# Substitutions in a minibinder against an Erysipelotrichaceae helix-turn-helix transcriptional regulator

The target is a helix-turn-helix transcriptional regulator from Erysipelotrichaceae.

Target sequence: MTTGQRLRDTRLKREKTLDEVAHAIGVTATSISKYESDRIKNIPQDKLQAISEFLDVSVSYLLGLDDPINASPIVLSIDEQLLIEEYRKLSELNKETIKILCERLVEVESVKDKIVQLHL

Starting binder: SNDDLLLVRVMIRVLKIAARAMKRLGFSRELIEVVEKAARELEEAERRRDPEEGFRVLYRFMVDYERVALAQ

A model of the two together, with the target as the first chain:
Amino acid sequence: MTTGQRLRDTRLKREKTLDEVAHAIGVTATSISKYESDRIKNIPQDKLQAISEFLDVSVSYLLGLDDPINASPIVLSIDEQLLIEEYRKLSELNKETIKILCERLVEVESVKDKIVQLHL
Amino acid sequence: SNDDLLLVRVMIRVLKIAARAMKRLGFSRELIEVVEKAARELEEAERRRDPEEGFRVLYRFMVDYERVALAQ
Repeated sequence: MTTGQRLRDTRLKREKTLDEVAHAIGVTATSISKYESDRIKNIPQDKLQAISEFLDVSVSYLLGLDDPINASPIVLSIDEQLLIEEYRKLSELNKETIKILCERLVEVESVKDKIVQLHL
Repeated sequence: SNDDLLLVRVMIRVLKIAARAMKRLGFSRELIEVVEKAARELEEAERRRDPEEGFRVLYRFMVDYERVALAQ
């Protein structure tokens, strides 16, 4: 993937428009479009830093430096996407219930803590 | 409540995802079956819209999982 492809992919995953990114970093939406399509291949460093902060990703990810062999974003399966969506709809009490259950399973796998208080 | 039924549905997904990961990581068949059995029991509780049975399944699952895991 090019830097422009990673930028476009990240923007879309964060559900941001070209205008939203442009306003956040002080350029035009046309400039963002040119970055994403590789018409401008050398994004100024100050703009790249501002983009990374707005979209909450590292500059090294955008440049493809995090994984020199196969740099790619995390891809969620359909089941994982549904899990996240449904989790977010839970009450705070039931979110905490899930966290406690998951923590206990992790502790059992470590074999260091055999019993954890389970609040149900 | 509808929130408790949603919790049951979320836990069904958690257990199914966990079972698939455990198969890839080479966990014992007995331990994977504890997870898969709990997922099936939760699906039955969800189908009957009975979240209290769902909580009972989760409690039994945590006890059974720990017992089998530590016996391995």

All structures and outcomes here are computational predictions, not laboratory measurements.

## Step 1: R48K

Binder R48 sits on helix 2, with no lasting target contact. Lysine is predicted to be neutral, so the starting design remains the current lead. K48 also stays off the target and keeps the positive charge, which probably explains the tie. Elsewhere, binder I17 picks up target L83, while binder E66 loses its salt bridge to target R104.

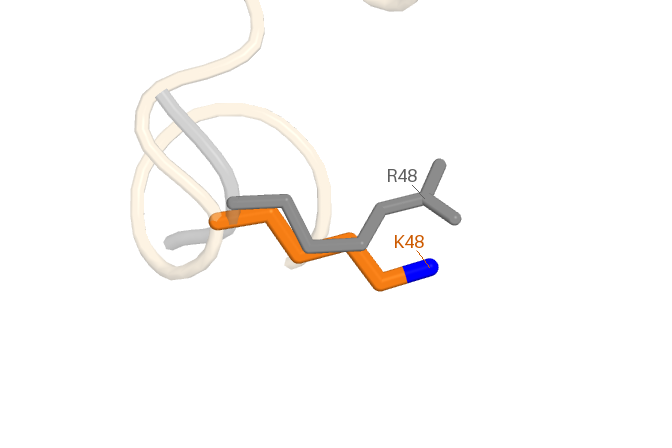
R48K, with the old side chain gray and the new one orange; target residues, blue in close-ups, are too distant to appear here. Here and below, any dashes link polar atoms that lie close in one sampled model; the discussion ignores those that don't recur across predictions.

## Step 2: D3Q, V10Y, F27S, Y59L

On binder helix 1, D3 hydrogen-bonds to target S91 and N94, and V10 nestles against target L83, E86 and I98. The binder's loop residue F27 touches target E109, while its Y59, on helix 3, has no regular partner.

Predicted affinity falls sharply, and the set is dropped. The variant cannot be placed reliably on the target. Tyrosine may be too large for the valine's site, though any of the four substitutions could contribute.

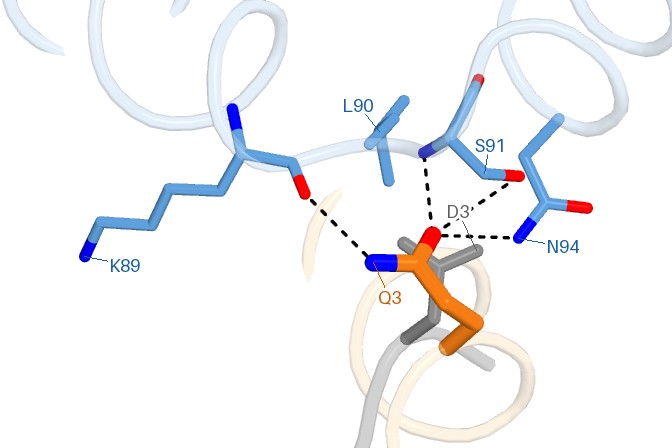
D3Q beside target K89, L90, S91 and N94.

## Step 3: L6M

L6, on binder helix 1, lies against target E86, K89 and L90. Methionine comes out behind in the prediction, so leucine stays. The binding geometry becomes uncertain, leaving no contacts to explain why. Perhaps branched leucine fits here better than a flexible, unbranched chain.

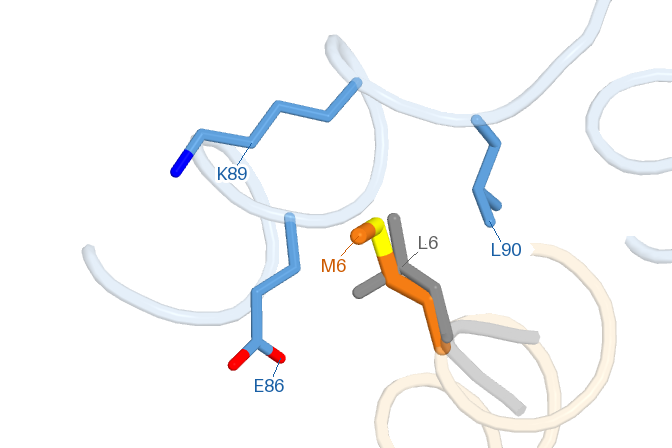
L6M with target E86, K89 and L90.

## Step 4: D4G, I17L, F61Y, M62F

Binder D4 hydrogen-bonds to target N94, and binder I17 touches target D79 and E80. From binder helix 3, F61 meets target L105, and M62 meets target L101, R104 and L105.

The modelled interaction gets much weaker, and nothing is kept. No dependable complex emerges. Glycine may loosen helix 1, and the altered helix 3 side chains may fit the target's leucines poorly, but these effects cannot be separated.

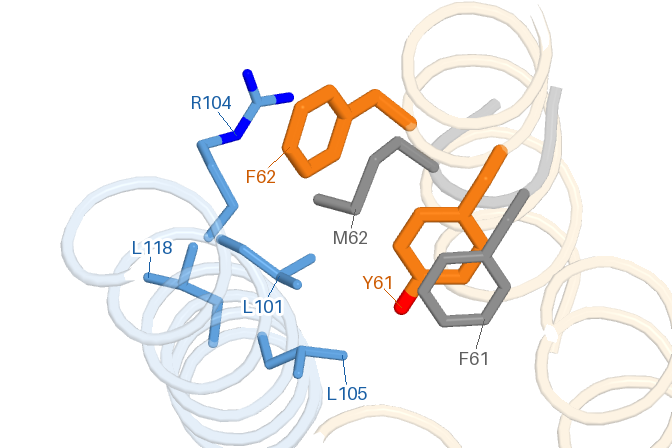
M62F and F61Y near target L101, R104, L105 and L118.

## Step 5: L7T

Binder L7, on helix 1, contacts target L90, N94, T97 and I98. Threonine is predicted to boost binding greatly, and this variant becomes the current lead.

T7 still touches target N94 and I98, and it adds a hydrogen bond to N94, whose amide suits a small hydroxyl-bearing neighbour. Farther along, binder V14 and L15 now reach target L101, and binder A18 reaches target L105. The gain may therefore come from the helix settling onto the target's leucines as well as from the new bond.

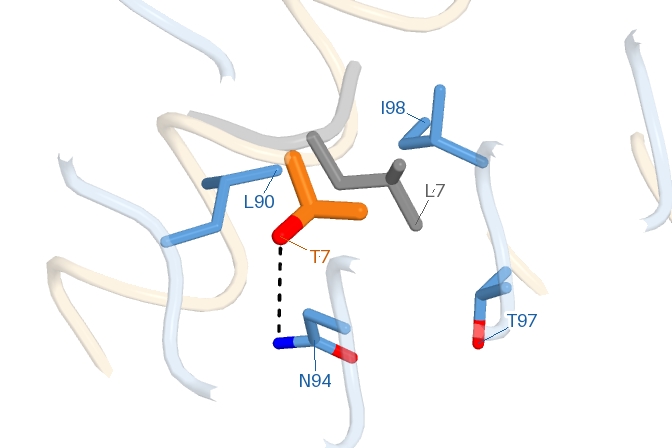
L7T among target L90, N94, T97 and I98.

## Step 6: F27I

F27 is the binder loop residue that touches target E109 in the starting design. With isoleucine, predicted affinity is essentially unchanged, and the current lead keeps F27. I27 rests on target V108, suggesting that either hydrophobic side chain serves at this edge.

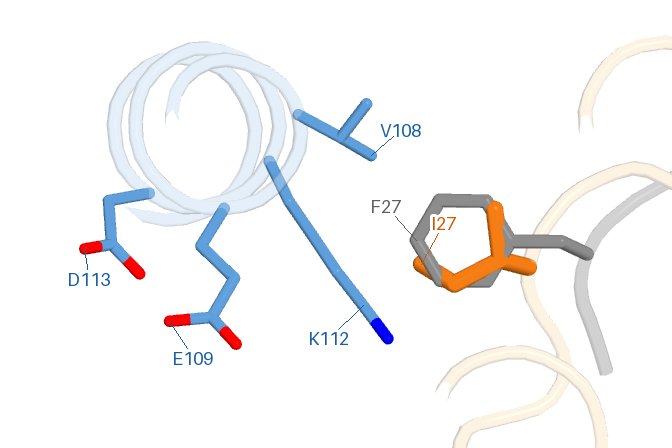
F27I with target V108, E109, K112 and D113.

## Step 7: A18V, R20Q, Y65W, E66D

Binder A18 touches target L105, and binder Y65 covers target R104, L105 and V108. The binder's R20 and E66 form salt bridges with target D79 and R104, respectively.

The combination is predicted to be strongly deleterious and is discarded. The binder shifts, with V18 and Q20 off the target. Its W65 contacts target L105 and V111 and hydrogen-bonds to the L105 backbone, while D66 preserves the bridge. Binder M11 and L25 gain contacts, but V14 and L15 both lose target L101. Unseating the middle of helix 1 is a plausible cause, with no single substitution clearly responsible.

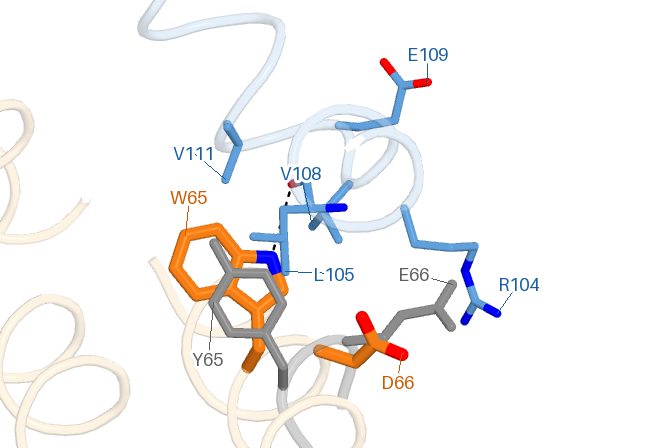
Y65W and E66D alongside target R104, L105, V108, E109 and V111.

## Step 8: V10H, R20P, F61T, A69M

Binder V10 sits among target L83, E86, L90 and I98, and binder R20 pairs with target D79. On binder helix 3, F61 leans on target L101 and L105, and A69 only grazes target V108.

This variant comes out far behind in the prediction and is set aside. Its placement is unresolved. Polar residues at hydrophobic contacts and a proline within a helix are both reasonable suspects.

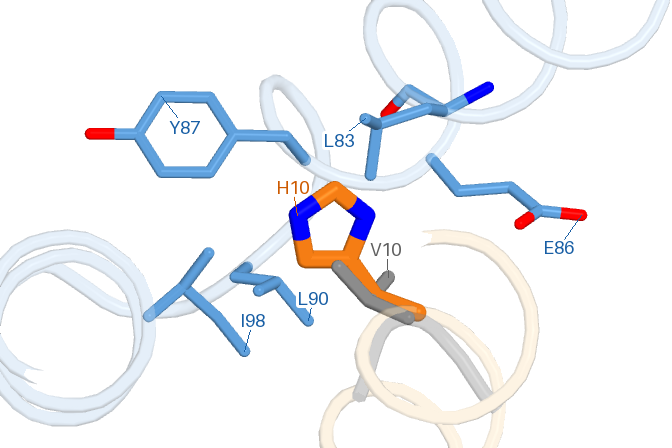
V10H superimposed on the earlier design's pose, with target L83, E86, Y87, L90 and I98.

## Step 9: R13W

R13, on binder helix 1, lies along target L82, L83 and E86 and forms a salt bridge with E86. Tryptophan is predicted to diminish binding severely, so arginine is retained.

W13 touches the same residues but cannot form the bridge. Binder L6 and R9 also lose target E86, and L6 loses target L90. Arginine probably suits this site because its aliphatic stem lies on the leucines while its charged tip pairs with the glutamate.

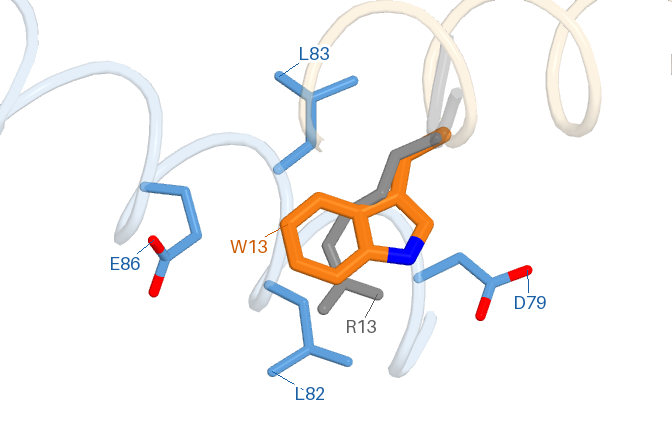
R13W facing target D79, L82, L83 and E86.

## Step 10: I17M, K37R, L58K, M62L

Binder I17 meets target D79 and E80, while K37, on binder helix 2, has no stable contact. On binder helix 3, L58 touches target L101, and M62 touches target I100, L101 and R104, with a backbone hydrogen bond to R104.

Predicted affinity falls steeply, leaving the current lead in place. Binder M17 adds target L83, and R37 remains free. Binder K58 now meets target T97, and L62 retains only target R104. Thinner hydrophobic cover over target I100 and L101 may be the cost, although no substitution is tested alone.

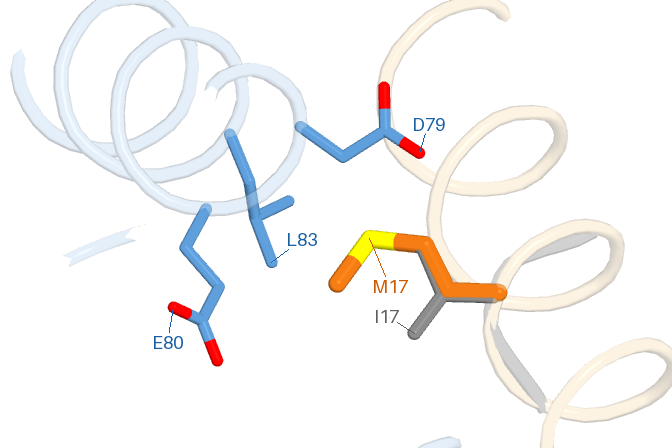
I17M with target D79, E80 and L83, the old binder overlaid on the new pose.

## Step 11: I17Y, A18L, E66W, Q72D

Binder I17 contacts target D79 and E80, binder A18 contacts target L105, and binder E66 pairs with target R104. The binder's terminal Q72 has no consistent partner.

Together these are predicted to be highly deleterious, and none carries forward. No trustworthy arrangement is found. Extra bulk on helix 1 could crowd the interface, and tryptophan cannot replace a salt bridge.

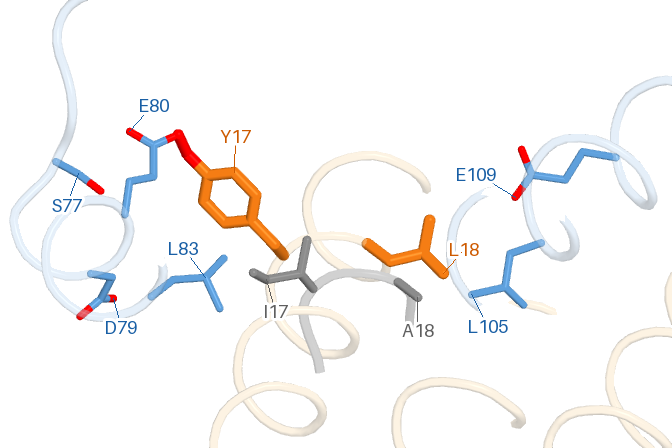
I17Y and A18L near target D79, E80, L83 and L105.

## Step 12: L15I, F61I, M62S, A69W

Binder L15 and F61 both rest on target L101 and L105. Binder M62 spans target I100, L101 and R104, and binder A69 brushes target V108.

The modelled interaction gets far weaker, so the current lead stands. Without a reliable complex, one can only suspect that reshaping several side chains around target L101 spoils their joint fit.

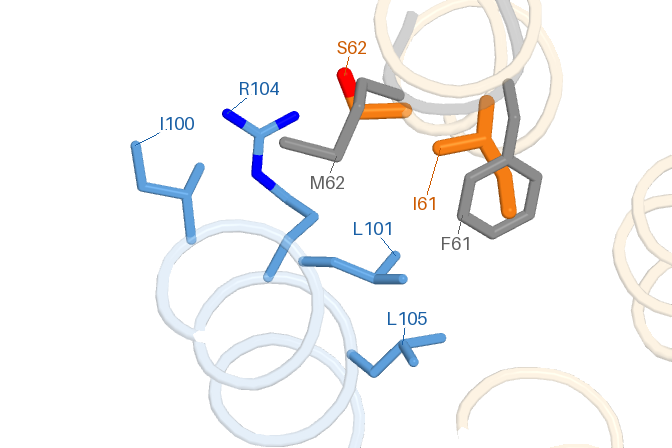
M62S and F61I overlaid on the earlier design's pose, with target I100, L101, R104 and L105.

## Step 13: T7L, L25R, Y59Q, D64E

Binder T7 touches target N94 and I98 and hydrogen-bonds to N94. The binder's L25 (helix 1), Y59 and D64 (helix 3) make no persistent target contacts.

Predicted affinity rises, and all four substitutions enter the current lead. The restored L7 contacts target L90, N94, T97 and I98, while R25, Q59 and E64 stay off the target. Binder V10 loses target L83, and binder L58 loses target L101.

The contacts do not readily explain the gain. Polar, helix-friendly residues may stabilize the binder itself. Binder V14, L15 and A18 still reach the target's leucines, so that seating does not require threonine.

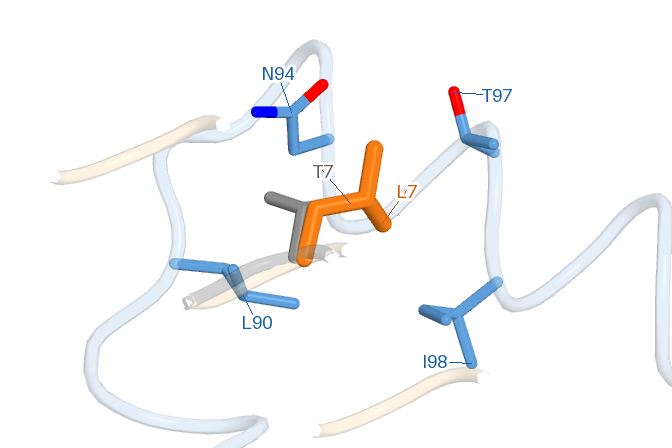
T7L among target L90, N94, T97 and I98.

## Step 14: L15Y

Binder L15, midway along helix 1, touches target L101. Tyrosine comes out far behind in the prediction and is not adopted. Y15 holds no lasting target contact, and binder M62 loses target I100. The ring is probably too bulky for the place where helices 1 and 3 meet the target.

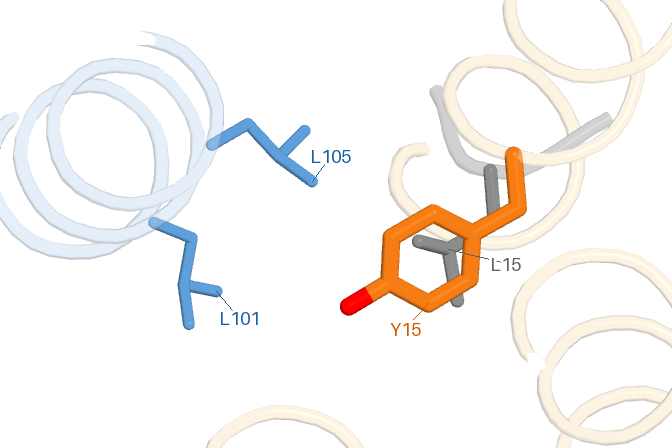
L15Y beside target L101 and L105.

## Step 15: L7N, L15Y, I17R, Y65I

On binder helix 1, L7 contacts target L90, N94, T97 and I98, L15 contacts target L101, and I17 contacts target D79, E80 and L83. Binder Y65 lies across target R104, L105 and V108 and hydrogen-bonds to the L105 backbone.

The set is predicted to diminish binding greatly and is dropped. How it would dock is unclear. L15Y is already predicted to be very costly alone, so little can be concluded about the other three.

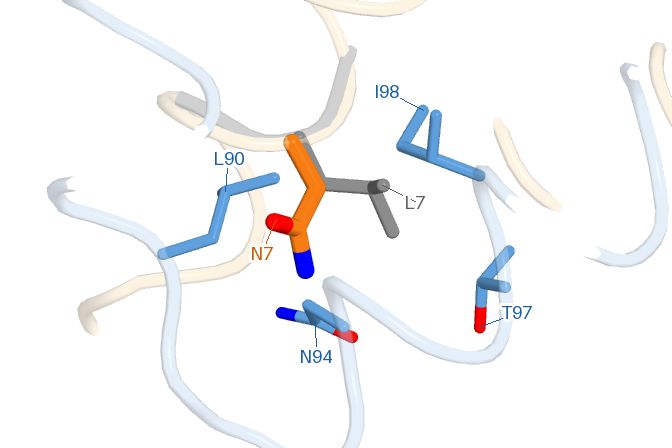
L7N superimposed on the earlier design's pose, with target L90, N94, T97 and I98.

## Step 16: I17P

Binder I17 sits within helix 1, against target D79, E80 and L83. With proline, the modelled interaction gets much weaker, and isoleucine stays. No credible binding mode remains. Proline lacks a backbone amide hydrogen and likely distorts the main binding helix.

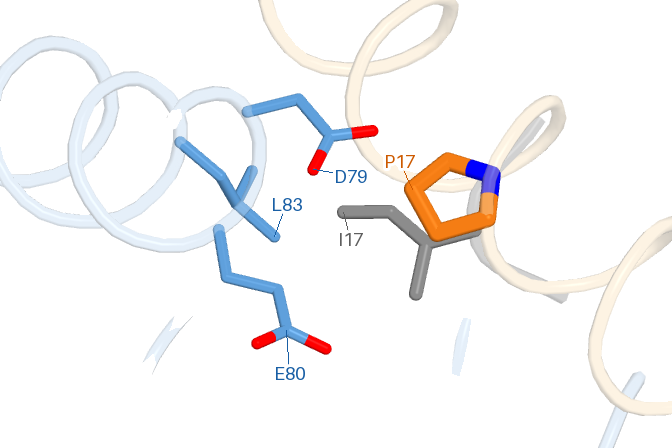
I17P overlaid on the earlier design's pose, with target D79, E80 and L83.

## The resulting design

The best design overall comes from step 13: SNDDLLLVRVMIRVLKIAARAMKRRGFSRELIEVVEKAARELEEAERRRDPEEGFRVLQRFMVEYERVALAQ

Its predicted affinity is far above that of the start. Because position 7 returns to leucine, the net gain belongs jointly to L25R, Y59Q and D64E, none of which steadily touches the target.

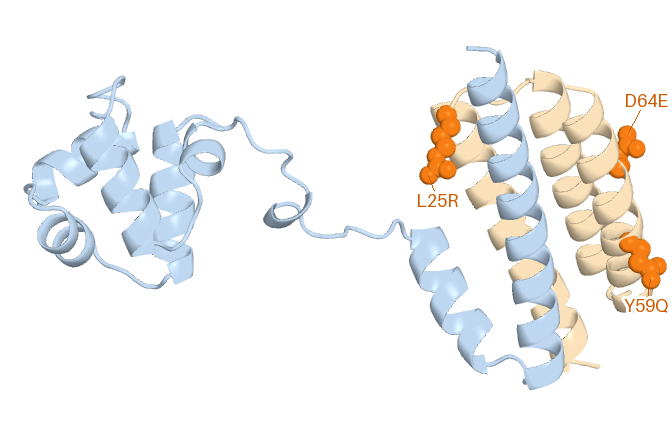
The final complex, with the target pale blue, the binder pale orange and side chains that differ from the start as orange spheres.

## What this target wants from a binder

The predictions favor two helices covering the target's hydrophobic stripe of L83, L90, I98, L101 and L105. Binder helix 1 supplies small to medium nonpolar side chains at L6, V10, M11, V14, L15, I17 and A18, with leucine or threonine at position 7. Helix 3 adds the larger F61, M62 and Y65, although these are only ever changed in combinations.

Polar contacts border the stripe. Binder D3 and D4 hydrogen-bond around target S91 and N94, and binder R13, R20 and E66 pair with target E86, D79 and R104, respectively. The case for arginine at 13 is the most direct.

Away from the interface, the predictions favor R25, Q59 and E64 as a group, and tolerate conservative swaps at binder positions 27 and 48. They disfavor methionine at 6, tryptophan at 13, tyrosine at 15 and proline at 17, as well as every tested set that replaces several interface residues at once.